# Minibinder design against a DUF5606 protein

The target was a DUF5606 domain-containing protein from Saprospiraceae.

Target sequence: MKLDNVISVSGLSGLHKLIATRPNGLLIESFENGKRQFVSVRKHQFTPLVSIGIYTYTDVAALDDVLTKVDTSIAETPLPELNDKSENLRAWFKTIVADHDEDRVHINDIRKVIKWYTFLKQHAWEMINETEEVMPQPADAQPDATAEQPSEE

Starting binder: DFLEALERMARNGAPIQLLFIFVNEYFRLNPGLSYREKAERLEEVMRRLDLSEKESDMFRVRLKQLRRRAQ

Structure prediction before any mutation:
């Protein structure tokens, strides 16, 4: 599973595909409808899902491993409802990450895992689970913090 | 070069999430880099940036992923 291009943006619903990086923001594309927009660092906070870890008592579990475990377990352990009792959400999450640090992993974090899994399963699962293919890329498309700022689209 | 560009963004007040995304975009635009090479460059970025504990945690999560894929 690769979350490399998956971004959460404050104030926008759902998850977004990273298209391009600029010094002042991101060009993103909605997984739901394919619409592209520019989002500014001055107006939005960005959360790259590839950077997210789930605290355990000894270490940090990467979100991609957690979501993989959710998927491989779903036949035996179905997803709880988002509005289920906190004790039920916690009990379910212990079946996924048995040693998660209960003092640092809050119920809302568990709800986010469920929401992101559901979203990715519906809209992006094939992309994030495709077999890795190394495709040659033109070398002229590098991000540059010193370059002129791109026009918004 | 890339590290100079990244440090310049940091001096100009770019939020850490944007710096992190910029590094990963560099990796995506340079597919000839192996996962081992990407991990080494991420380690260099972590040494060059003055990261807080929380900021270091996000970079370490990515570093673990790159190292796992390098195996």
């Amino acid at each position: 599973m690769k979350l490399d291009n998956v971004i959460s943006v404050s104030g926008l619903s759902g998850l977004h595909k990273l298209i391009a990086t600029r010094p002042n923001g991101l060009l993103i594309e909605s997984f739901e409808n394919g619409k592209r927009q520019f989002v500014s660092v001055r107006k939005h906070q960005f959360t790259p899902l590839v950077s997210i870890g789930i605290y355990t008592y000894t270490d940090v579990a990467a979100l991609d491993d957690v979501l993989t475990k959710v998927d491989t377990s779903i036949a035996e352990t179905p997803l709880p409802e988002l509005n289920d009792k906190s004790e039920n959400l916690r009990a379910w999450f212990k079946t996924i990450v048995a040693d998660h640090d209960e003092d640092r992993v809050h119920i809302n974090d568990i709800r986010k895992v469920i929401k992101w899994y559901t979203f990715l399963k519906q809209h992006a699962w094939e992309m994030i689970n495709e077999t890795e293919e190394v495709m040659p890329q033109p070398a002229d498309a590098q991000p540059d913090a010193t370059a002129e700022q791109p026009s918004e689209e | 070069d890339f590290l100079e560009a990244l440090e310049r963004m940091a001096r100009n007040g770019a939020p850490i999430q944007l710096l992190f995304i910029f590094v990963n975009e560099y990796f995506r635009l340079n597919p000839g880099l192996s996962y081992r090479e990407k991990a080494e460059r991420l380690e260099e970025v972590m040494r060059r940036l003055d990261l807080s504990e929380k900021e270091s945690d996000m970079f370490r999560v990515r570093l673990k992923q790159l190292r796992r894929r390098a195996q």

All structures and effects described here were predicted by a model, and none was checked in the laboratory.

## The end of helix 2 and the face of helix 4

Round 1 made R28Y and L29N in binder helix 2, where R28 grazed target N5, I19 and Q137 and L29 had no lasting contact. The pair was predicted to weaken binding. Y28 packed against target D4 and N5, but binder R69 lost its salt bridge to D4, possibly a poor exchange.

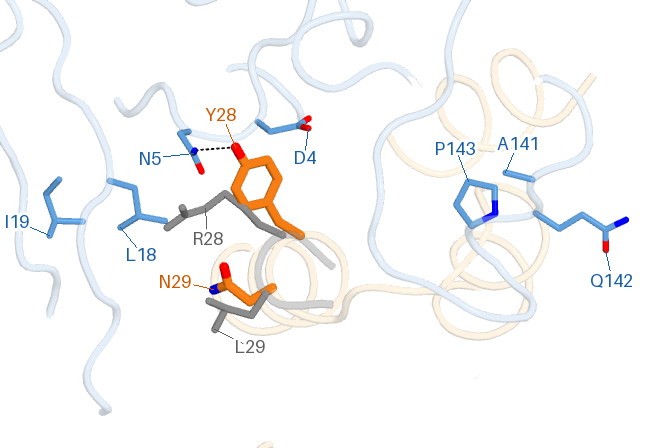
R28Y and L29N near target D4, N5 and I19, with old side chains gray, new ones orange and target residues blue. Only one of the repeated predictions is pictured each time, with dashes for its possible hydrogen bonds; the text follows the consensus of the predictions, so the two can differ.

Round 2 combined Y26I and L29N, at positions off the interface, with M58T and Q65F in helix 4. M58 had rested on target S51, while Q65 hydrogen-bonded to the backbone of target V50 and packed on A62 and D64. Predicted binding was greatly impaired. The pose shifted, none of the new residues held a contact, and binder K64 and R68 each lost a polar link, suggesting that helix 4 had loosened.

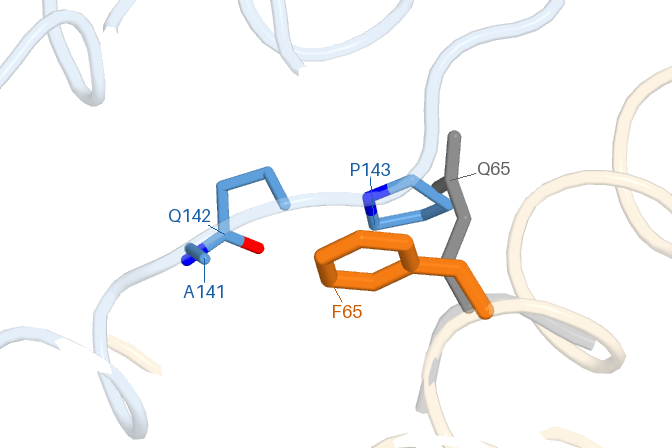
Q65F, with the old binder overlaid on the new pose and target A141, Q142 and P143 drawn.

Round 3 introduced Y26E and N30Q, replacing residues with no steady target partner. The design was about level with the template by the score and was not kept. Neither new side chain engaged the target, which probably explains the indifference.

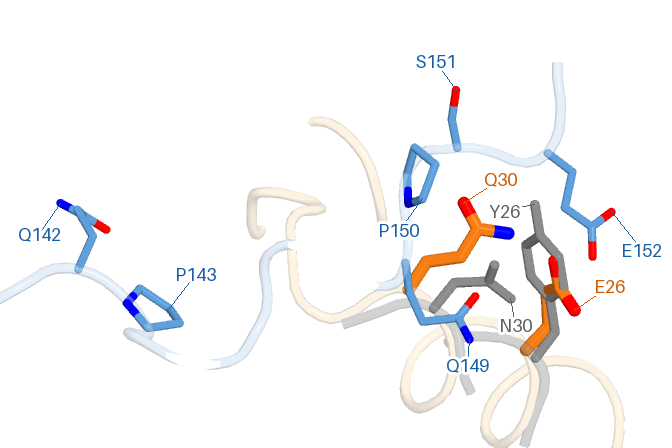
Y26E and N30Q with target Q142, P143 and Q149 to E152.

Round 4 paired L29K with R69F. L29 was free of the target, whereas R69 in helix 4 formed salt bridges with target D4 and D64, bonded to the M1 backbone and lay near the like-charged K2. Predicted binding hardly changed, so the template stayed. F69 only brushed target M1 and D64, while K29 paired with target E152. That new bridge and relief from K2 may have offset the losses.

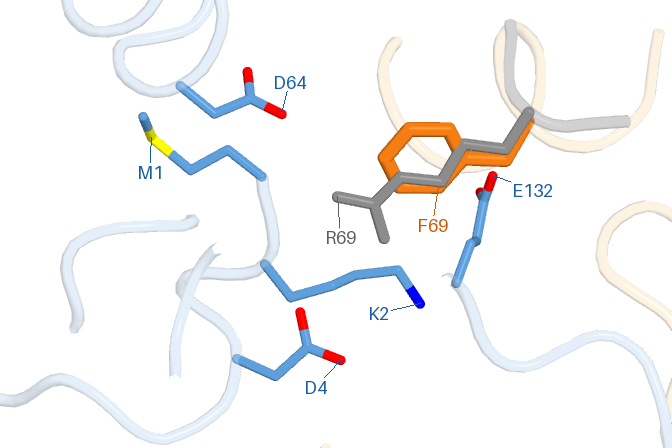
R69F among target M1, K2, D4, D64 and E132.

Round 5 changed helix 4 with R62I and Q65T. R62 had bridged to target D4 and packed on V50, and Q65 had bonded to the V50 backbone. These changes were predicted to diminish binding. I62 lay against target V50 and S51, and T65 scarcely reached A62 and D64. The added packing apparently did not repay the lost polar links.

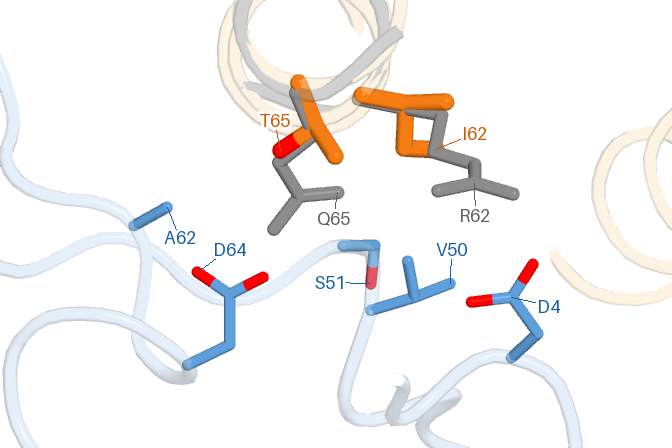
R62I and Q65T beside target D4, V50, S51, A62 and D64.

## Helix 2 and the hydrophobic patch

Round 6 made P15L, I21L and R68T. Loop residue P15 touched target V41, I21 sat among target I7, L18, L26 and P48, and R68 bridged to target D64 and D65. The result was inferior by the score. L15 still met V41, but L21 kept only L26 and P48, and T68 made no steady contact. Either the poorer hydrophobic fit or the missing charge could have been responsible.

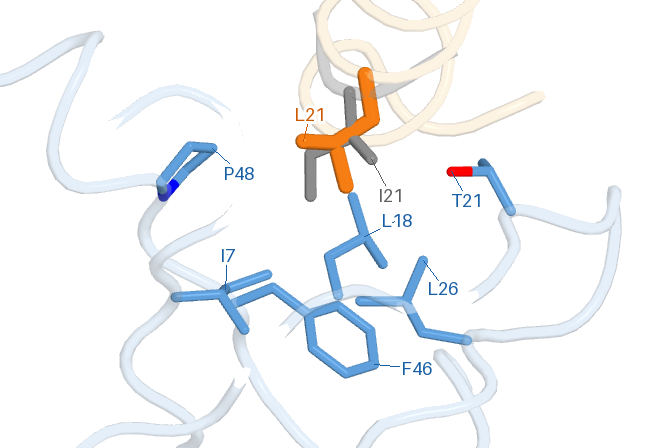
I21L against target I7, L18, L26, F46 and P48.

Round 7 applied P15W, F20Q and I21Q. Alongside the contacts of P15 and I21 just described, F20 covered target P48, V50 and S51. Binding was predicted to weaken sharply, and the model could not place the binder reliably. Two polar amides were probably poor substitutes on this largely nonpolar surface, though the bulky tryptophan may have contributed.

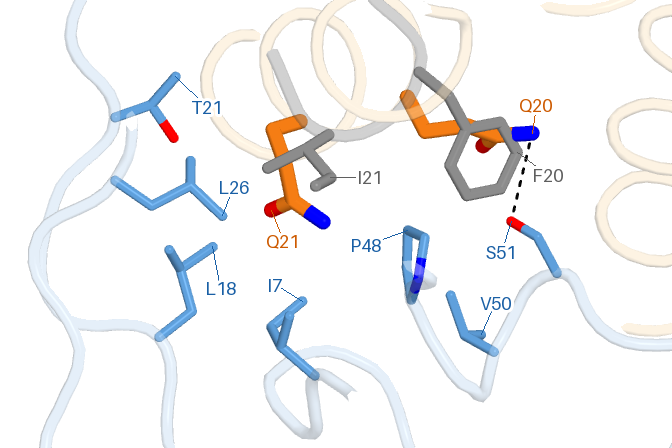
F20Q and I21Q with target I7, L18, L26, P48, V50 and S51.

Round 8 brought together L18H, I21Y and Q65Y. Binder L18 had leaned on target V41, I21 on the patch around target L26, and Q65 on target A62 and D64. This design was far inferior by the score. With no trustworthy pose, contacts could not explain it, but crowding by the new rings was plausible.

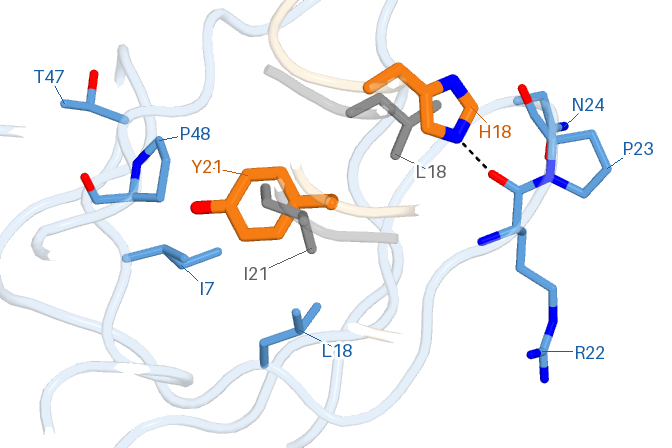
L18H and I21Y with target I7, L18, R22 to N24, T47 and P48.

Round 9 made A14Q, at a loop position without a stable contact, and L18F, where leucine touched only target V41. The changes were predicted to strengthen binding and entered the template. F18 spread across target P23, G25, L26, V41 and F46, and Q14 bonded to the P23 backbone. The ring likely filled space that leucine had left open, although its effect was not separated from that of Q14.

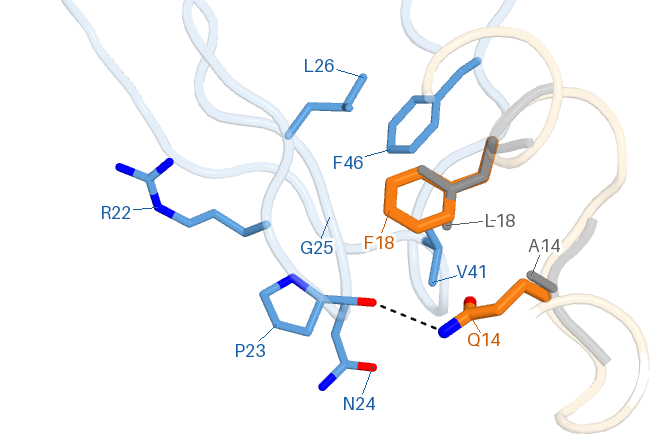
A14Q and L18F beside target R22 to L26, V41 and F46.

## Contacts across helices 2 to 4

Round 10 comprised D1H, Y26S and R62Q. Binder D1 had no target partner, Y26 now rested on target P143, and R62 still engaged target D4 and V50. The set was predicted to impair binding. The pose moved, H1 and S26 stayed clear of the target, and Q62 merely skimmed V50. Giving up both packing and a salt bridge, with little in return, was the likely cost.

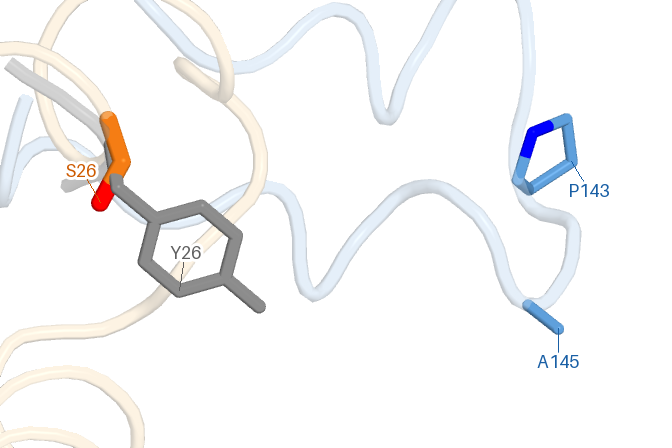
Y26S near target P143 and A145.

Round 11 joined I21M, Y35E and R62I. I21 contacted target I7, L26, F46 and P48, Y35 in helix 3 lightly touched target K2, and R62 paired with target D4. Predicted binding diminished greatly. In a shifted pose, M21 exchanged F46 for target L18, E35 touched nothing steadily, and I62 retained only V50. The lost bridge and a more flexible side chain at 21 may both have mattered, but the contacts did not fully explain so large a drop.

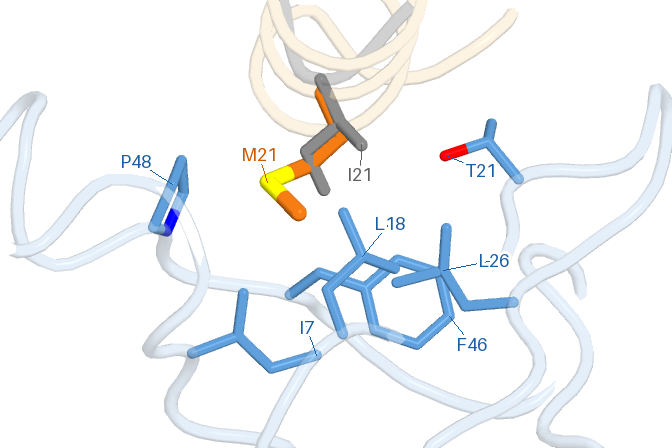
I21M among target I7, L18, T21, L26, F46 and P48.

Round 12 made Q17N, F22Y, D57F and R62Y. Q17 packed on target F46 and F22 on target P143, while in helix 4 D57 hydrogen-bonded to target Y55 and R62 held D4 and V50. Together they were predicted to boost binding, and all four were carried forward. N17 bonded to the F46 backbone and packed on P48, Y22 added target A145, F57 covered target G53, Y55 and V60, and Y62 stayed on V50. Broader packing and the new backbone bond may have outweighed the lost polar contacts.

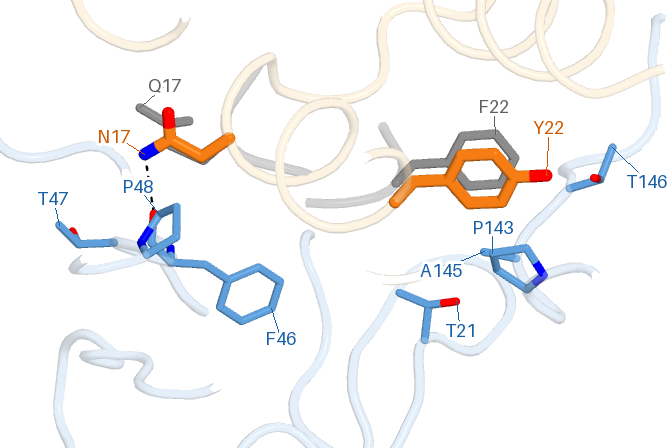
Q17N and F22Y with target T21, F46, P48, P143 and A145.

Round 13 introduced N24I, E25D and Q65V. Binder N24 packed on target D4 and bonded to its backbone. E25 touched target A20 and P143 and bonded to both the side chain and backbone of T21, and Q65 bonded to the target V50 backbone. Superior by the score, this design became the template. I24 still packed on D4, the shorter D25 preserved both T21 bonds, and V65 made only glancing contacts. Binder Y22 moved from P143 and A145 onto T21, perhaps a closer fit, but the contacts gave no clear reason for the gain.

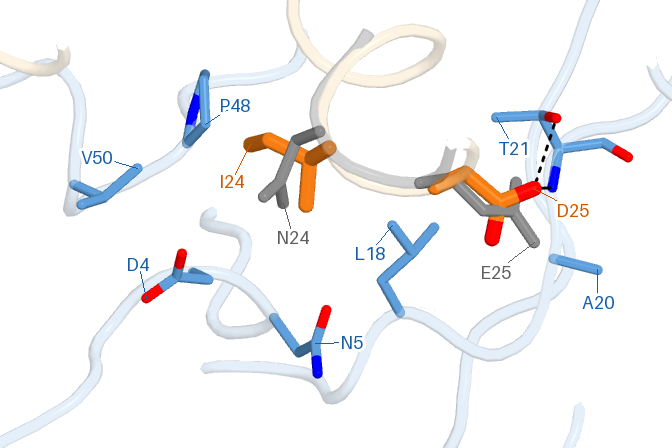
N24I and E25D near target D4, N5, A20, T21 and V50.

## Around target D4 and V50

Round 14 combined I24M, Y35F, Y62D and K64E. I24 touched target D4, Y35 hydrogen-bonded to target E132, and Y62 bonded to D4 while packing on V50. K64 bridged to target D59 and bonded to the V60 backbone. The combination was predicted to impair binding severely. M24 reached target D4, N5, I7, P48 and V50, but F35 and E64 lost contact and D62 kept only V50. Placing acids where the binder had faced D4 and D59 probably caused repulsion that extra packing could not overcome.

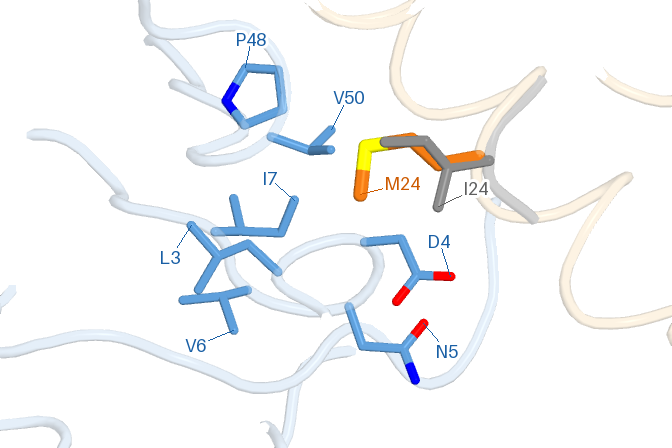
I24M beside target D4, N5, I7, P48 and V50.

Round 15 tried F20Q and Y62I, replacing the ring over target P48, V50 and S51 and the ring against target D4 and V50. Binding was predicted to weaken. Q20 only grazed P48 and S51, while I62 packed on V50 and S51 without the D4 bond. Uncovering the nonpolar surface beneath F20 was a likely cause, though Y62I could have shared the blame.

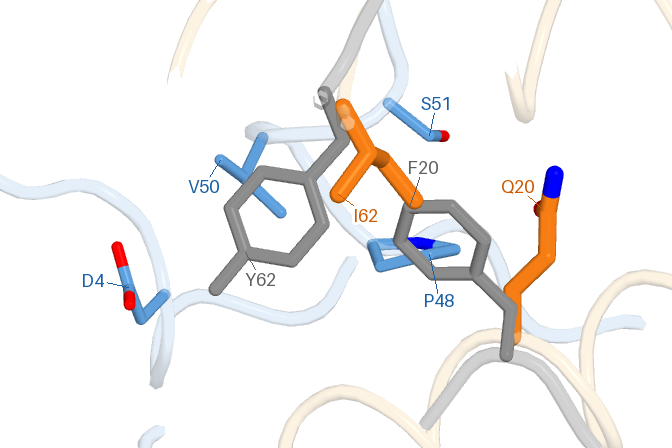
F20Q and Y62I with target D4, P48, V50 and S51.

Round 16 made A5E and Y26F, at positions then without steady contacts, and Y62L, at the residue bonded to target D4 and packed on V50. Predicted binding was essentially unchanged, and the template stood. E5 and F26 remained off the target, L62 kept V50, and binder I24 gained contact with it. The D4 hydrogen bond therefore seemed dispensable here, which also pointed toward F20Q as the costlier change in round 15.

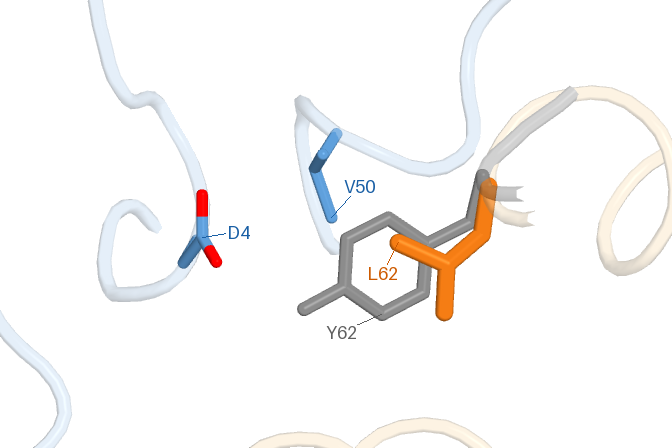
Y62L next to target D4 and V50.

## The resulting interface

The best design came from round 13 and carried A14Q, Q17N, L18F, F22Y, N24I, E25D, D57F, R62Y and Q65V. It was far superior to the start by the score, and its interface was modelled with confidence.

Final binder: DFLEALERMARNGQPINFLFIYVIDYFRLNPGLSYREKAERLEEVMRRLDLSEKESFMFRVYLKVLRRRAQ

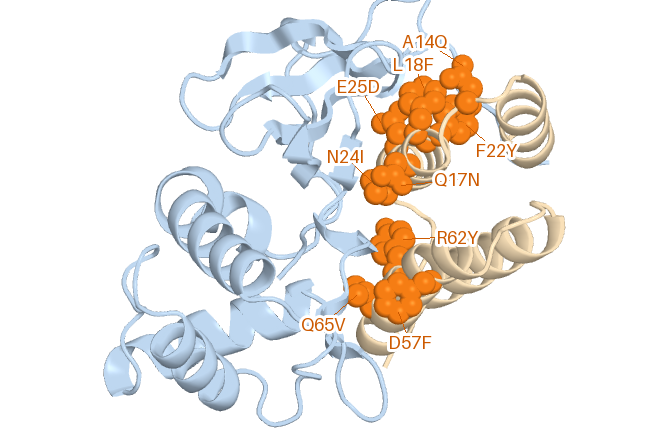
The final complex, with the target pale blue, the binder pale orange and side chains that differ from the start as orange spheres.

Because changes came in groups, the preferences at single positions remained inferences. The predictions favored a hydrophobic center on helix 2, with F18 against target L26, V41 and F46, F20 over P48, V50 and S51, and I21 among target I7, L18, L26, F46 and P48. Every design that replaced F20 or I21 fared worse, even with leucine or methionine at 21. Around this center, they favored hydrogen bonds from Q14 to the target loop at P23 and N24, from N17 to the F46 backbone and from D25 to T21.

On helix 4, the predictions favored nonpolar packing by F57 on target Y55 and V60 and by M58 and V61 on S51, with basic K64 and R68 facing target D59, D64 and D65. Tyrosine or leucine suited position 62, whereas isoleucine appeared only in inferior designs, and valine was accepted at 65. Binder positions 5, 26, 30 and 69 showed some tolerance. The predictions argued against polar residues at 20 and 21, acids at 62 and 64, and aromatic rings at 65.